Target: DNA-binding transcriptional regulator, Lrp family, from Actinomycetes.

Target sequence: MDAIDQAILRRLQRDGRQTNRELAEAVGIAPSTALERTRALRARGVITGVHAAVDLERLGRGVQALISIRIRPQSREAIESARDSMASMPETIGVFVVTGNEDLLVHVAVSSTAYLRDFVLDRLARRKEYVDVRTIVVYDYVQPVEQSELPSAGPPESRTPYS

Starting minibinder sequence: SDPNFSIVFEKISDEKFKARGQFYELIANVDIERKGGIWEVVIEREDGALRVMLPFPATPGLTDEDLKARVRRMVEEFLKENQ

Structure prediction before any mutation:
Amino acid sequence: MDAIDQAILRRLQRDGRQTNRELAEAVGIAPSTALERTRALRARGVITGVHAAVDLERLGRGVQALISIRIRPQSREAIESARDSMASMPETIGVFVVTGNEDLLVHVAVSSTAYLRDFVLDRLARRKEYVDVRTIVVYDYVQPVEQSELPSAGPPESRTPYS
Amino acid sequence: SDPNFSIVFEKISDEKFKARGQFYELIANVDIERKGGIWEVVIEREDGALRVMLPFPATPGLTDEDLKARVRRMVEEFLKENQ
């Protein structure tokens, strides 16, 4: 991916509603070039969509938690079924299939710790295959909106800053 | 509350309690520990079939009796819902 593609990606991740003319002007390229490069990035699957960002607190969902779940008996089918079931719940904002002592890590956002307790006891712990359900309150969550291509060689060995 | 549910608490420190709950033949061992602004309540069936960990806020003015009442309700619900 070249410098033009990276500049287009950076701008679109910050503001997905800008016009093609505005994007082209900001990057310093012709509008036809901006259009073709953006279409190519979509066609290659680099740009997967454009979505509104929302404030979960204003939706009454200011209490966040990570819920780790251990599933027994463990199988690929059982883990995939649980992943899909957890992802379908309105409380869920993310699901991770993880390694280690746990099988799933479910990120939820709800209205109160009372809601969270009832969710765990009434909705999760009732499932016979969920044998360990551990809740960790999340005090803060930050997801940067701008993602860039990273080198395949890994981080630099020295502590020098990126320039 | 249900007359077939009982729970006994042991205070280990101002920030740590243990409890043992019973509903008929089902037994839960409970570890309760304050970590910063929350209480972590770990409830585990003695037969190993289920373990949960639940937080709740350590609000100012929460007495030991308030804590025990909340935990009692959690453990009763845990044993009734998961048999």

Every structure and outcome here reflects how a prediction model saw the interface, and none was measured in a lab.

Arg51Met, in the binder's fifth strand, made predicted binding far weaker. Arg51 had paired its backbone with target Val131 and Val133 and formed a salt bridge with target Asp132. The variant could not be placed reliably on the target. Methionine offers the same backbone but no charge, so losing the salt bridge was the likely cause. The starting design remained the current lead.

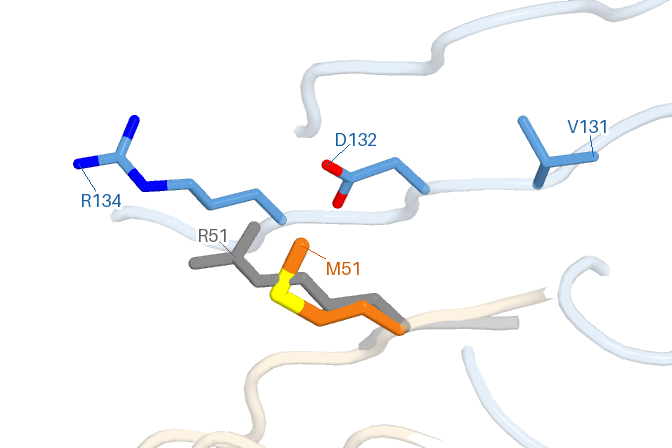
Arg51Met laid onto the earlier pose near target Val131, Asp132 and Arg134, with the old side chain gray, the new one orange and target residues blue. The close-ups each come from a single predicted structure, whose polar contacts are dashed; the discussion ignores those that don't recur across predictions.

With Arg70Glu, in the binder's helix, the modelled interaction got far stronger. Arg70 had made no lasting contact, whereas Glu70 lay against target Arg117 in a salt bridge. Binder Pro55 and Phe56 also engaged that arginine, and binder Arg73 paired with target Asp118, although the binder's last residue lost a hydrogen bond to target Lys128. An opposite charge beside target Arg117 probably settled this whole region. The variant became the current lead.

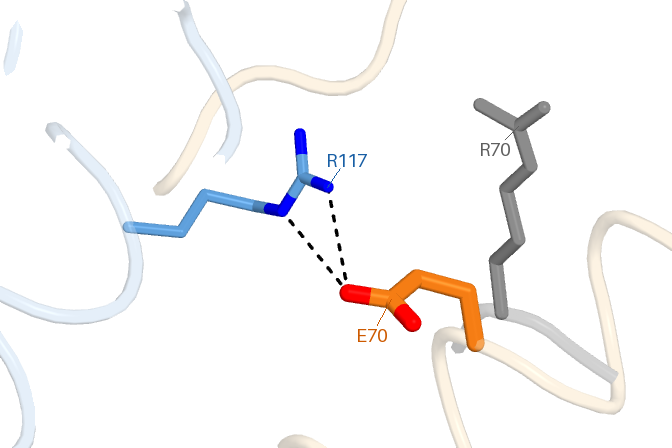
Arg70Glu beside target Arg117.

Asn82Glu, in the binder's tail, was predicted to be deleterious. Asn82 had only grazed target Arg126, and Glu82 merely brushed target Arg126 and Lys128 without forming a salt bridge. Binder Leu50 gained packing against target Ala125. These contacts did not explain the decline, and the edit was dropped.

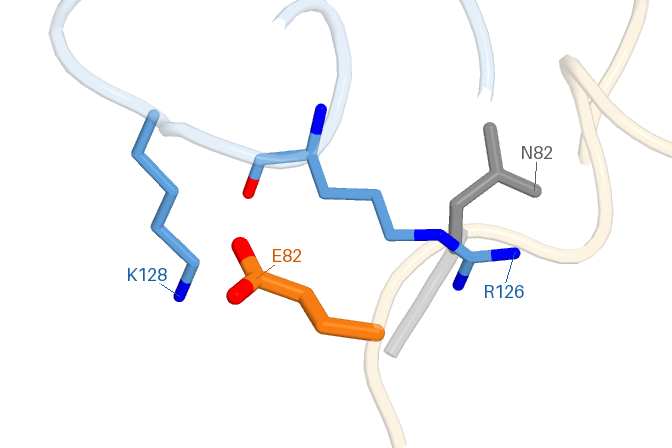
Asn82Glu near target Arg126 and Lys128, with the old binder laid onto the new pose.

Arg51Asn and Pro55Trp together left predicted binding far weaker, and neither was kept. No dependable pose emerged. The first edit removed the charge that had paired with target Asp132, while the second put a bulky ring where proline had rested on target Thr135 and Val137. Arg51Met suggested that losing the arginine could suffice, so the effect of tryptophan stayed unknown.

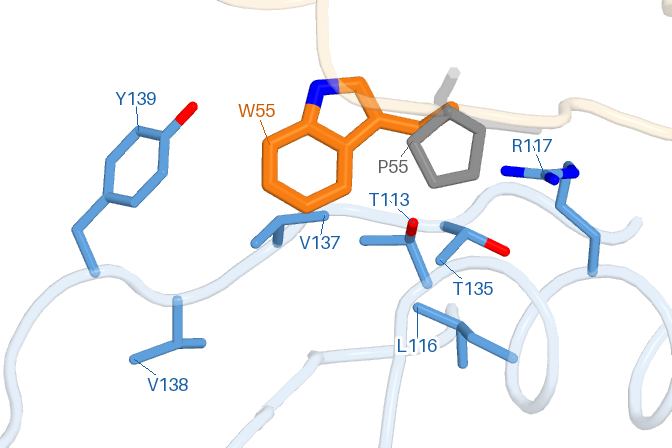
Pro55Trp laid onto the earlier pose, with target residues including Arg117, Thr135 and Val137.

The helix edit Met74Ala was predicted to be neutral. Met74 had packed against target Arg117 and Leu121, while alanine scarcely reached the leucine. The salt bridge from binder Glu70 to target Arg117 also disappeared, which suggested that this bridge alone did not account for the benefit of Arg70Glu. The current lead kept Met74.

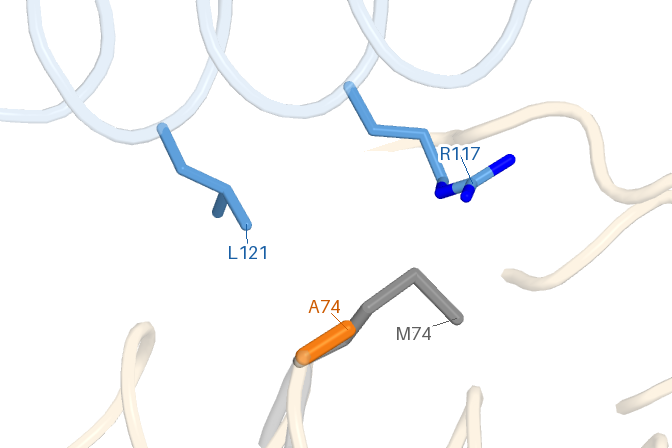
Met74Ala with target Arg117 and Leu121.

Combining Met53Phe in the strand with Arg73Asn in the helix made the modelled interaction far weaker. Phe53 preserved the backbone pairing with target Val133 and Thr135 and the packing against target Arg134. Asn73 lost the salt bridge to target Asp118, and binder Met74 came away from target Leu121. The contacts pointed toward the helix edit, but neither edit was tested alone. Both were discarded.

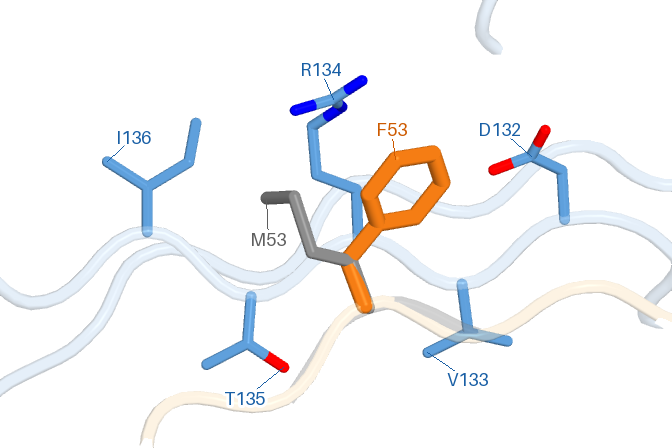
Met53Phe alongside target residues Asp132 through Ile136.

Predicted binding was stronger with Glu81Asn, at the end of the binder's helix. Glu81 had lacked a stable partner. Asn81 hydrogen-bonded to the backbone of target Leu121 and to target Arg126, against which it also packed. A neutral amide can both donate and accept hydrogen bonds, which plausibly suited a spot near the acidic target Asp122 better than a carboxylate did. The edit was carried forward.

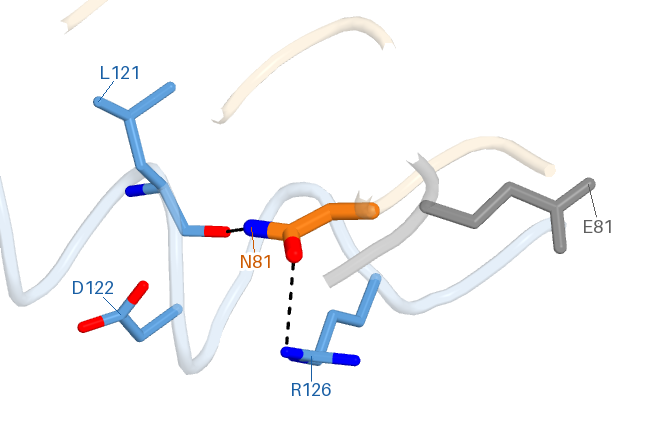
Glu81Asn with target Leu121, Asp122 and Arg126.

Ala49Ser, in the loop before the fifth strand, left predicted binding essentially unchanged. Both residues made only glancing contact with target Val131, and the added hydroxyl found no partner on the target. Ala49 stayed.

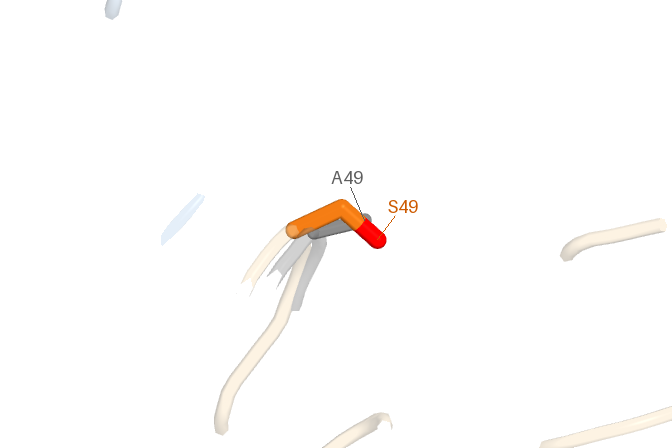
Ala49Ser, with no target residue close enough to be drawn.

The pair Phe56Ile and Glu77Lys was predicted to be beneficial. In the strand, Ile56 leaned on target Arg117 as phenylalanine had. In the helix, Glu77 had faced the like charges of target Asp118 and Asp122, whereas Lys77 formed salt bridges with both and still packed against target Leu121. Turning repulsion into attraction was a plausible explanation, though no variant separated the edits. Both entered the current lead.

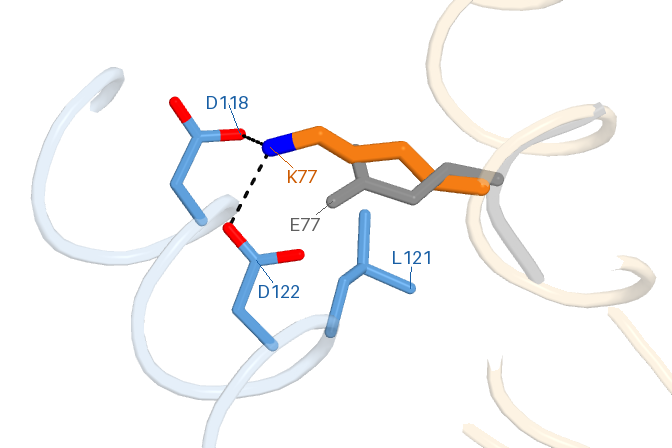
Glu77Lys with target Asp118, Leu121 and Asp122.

Pro55Glu made little difference to the modelled interaction. Glutamate gave up proline's packing against target Thr135 and Val137 but retained the backbone hydrogen bond to target Arg117. Neighbouring binder Leu54 picked up contact with target Thr135, perhaps compensating. The edit was not adopted.

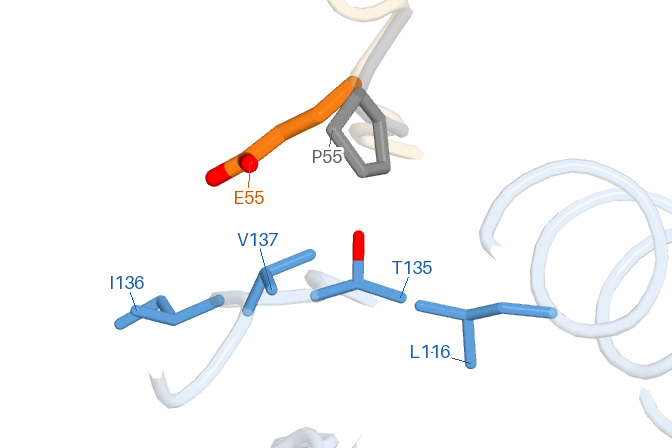
Pro55Glu near target Leu116, Thr135, Ile136 and Val137.

A variant carrying Met53Gln and Asn81His was predicted to be neutral. Gln53 maintained the strand pairing and added a hydrogen bond to the backbone of target Thr135. His81 hydrogen-bonded to target Asp122 and Arg126, as Asn81 did in the current lead, but lost the bond to target Leu121. Both replacements seemed to fill much the same roles as before, and neither was kept.

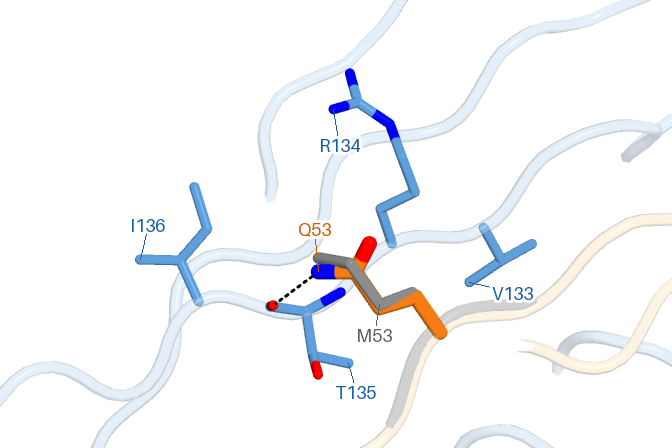
Met53Gln beside target Val133, Arg134, Thr135 and Ile136.

The modelled interaction got weaker with Leu54Gln and Met74Ile. Binder Leu54 had packed against target Arg117, Val120 and Leu121. Gln54 hydrogen-bonded to the backbone of target Arg117, but neither it nor Ile74 packed against target Leu121, and binder Met53 and Pro55 each lost a backbone hydrogen bond. Since position 74 had tolerated alanine, a polar group in leucine's hydrophobic site was the likelier problem, although this was not isolated. The current lead stood.

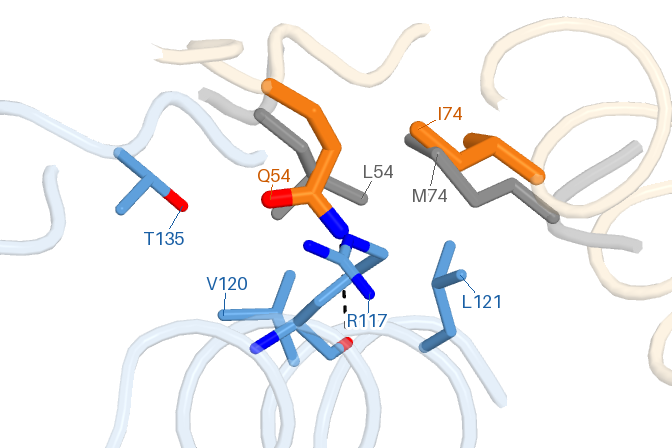
Leu54Gln and Met74Ile with target Arg117, Val120, Leu121 and Thr135.

After Pro55Thr, predicted binding was about the same. Threonine held the backbone hydrogen bond to target Arg117 and the contact with target Val137, but not the packing against target Thr135. As with glutamate, the proline ring appeared dispensable. The current lead retained Pro55.

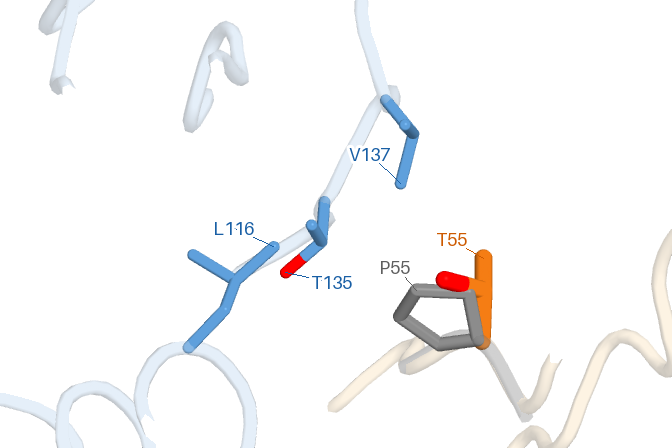
Pro55Thr near target Leu116, Thr135 and Val137.

Met53Ser was predicted to be neutral and was not carried forward. Even this small residue paired with target Val133 and Thr135 and lay against target Arg134, suggesting that the position contributed mainly through its backbone. Binder Leu50 lost its contact with target Ala125 at no evident cost.

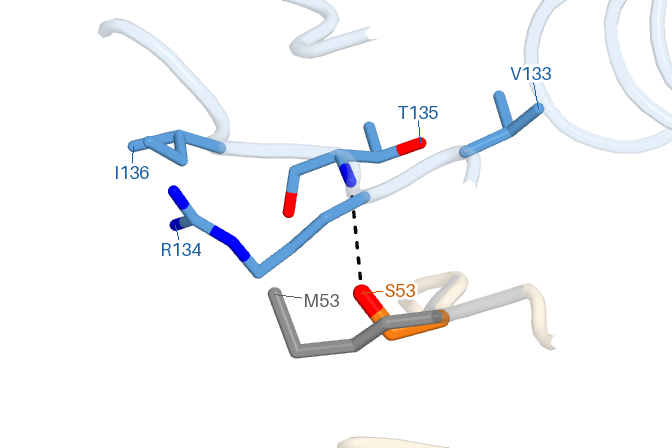
Met53Ser alongside target Val133 through Ile136.

Gln83Glu, at the binder's C-terminus, left the modelled interaction much as it was. Glutamine had only skimmed target Lys128, and glutamate made no persistent contact despite its complementary charge, possibly because the chain end was mobile. Gln83 remained.

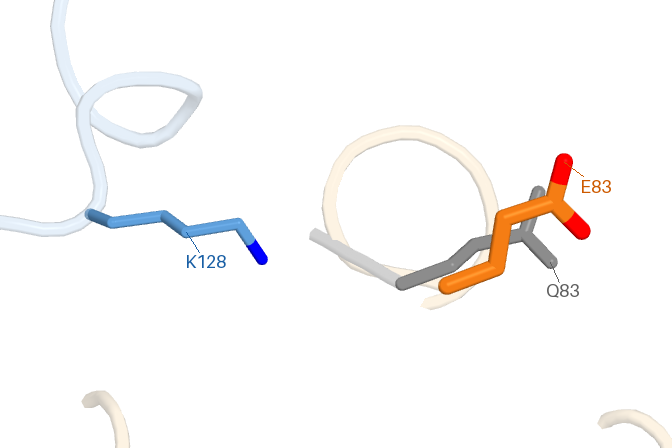
Gln83Glu with target Lys128.

On its own, Met53Gln had no clear effect on predicted binding. The strand pairing held, and the extra hydrogen bond to the backbone of target Thr135 reappeared, while binder Pro55 traded packing against target Thr135 for target Leu116. The new bond may only have replaced one to water. The edit was left out.

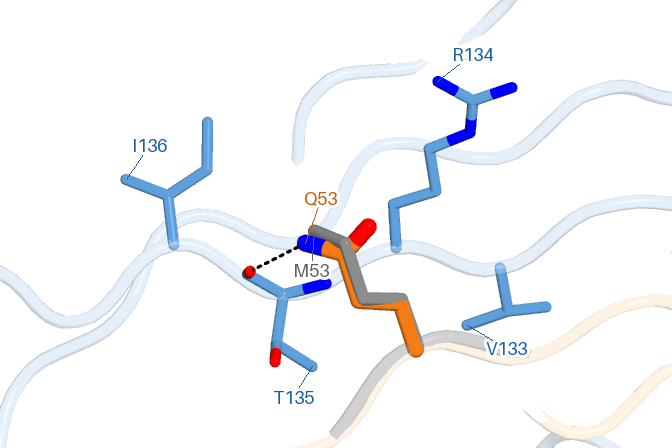
Met53Gln with target Val133, Arg134, Thr135 and Ile136.

The best design overall carried Phe56Ile, Arg70Glu, Glu77Lys and Glu81Asn. Its predicted binding was far stronger than that of the start, and its interface was modelled with confidence.

Final sequence: SDPNFSIVFEKISDEKFKARGQFYELIANVDIERKGGIWEVVIEREDGALRVMLPIPATPGLTDEDLKAEVRRMVEKFLKNNQ

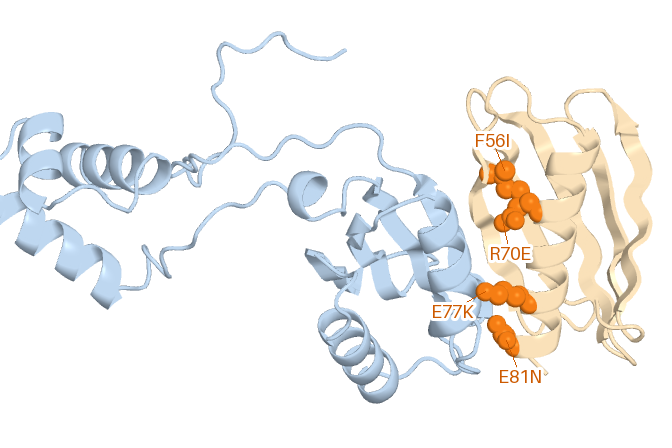
The whole final complex, with the target pale blue, the binder pale orange and the side chains that differ from the start as orange spheres.

The predictions favored a binder strand that paired, through the backbone of positions 51 and 53, with target Val131, Val133 and Thr135. Position 51 did best with arginine facing target Asp132. Position 53 accepted methionine, glutamine or serine, and position 55 accepted proline, glutamate or threonine. Binder Leu54, Met74 and Phe78 supplied hydrophobic cover for target Leu121, although Met74 could shrink to alanine and Phe78 was never varied.

Along the binder's helix, the predictions favored complementary charges: glutamate at 70 for target Arg117 and, on evidence from paired edits only, arginine at 73 and lysine at 77 for the acidic patch of target Asp118 and Asp122. Position 81 suited an uncharged hydrogen-bonding residue such as asparagine. They argued against removing the charge at 51, placing like charges opposite the target's helix, putting glutamate at 82 and, less certainly, making position 54 polar.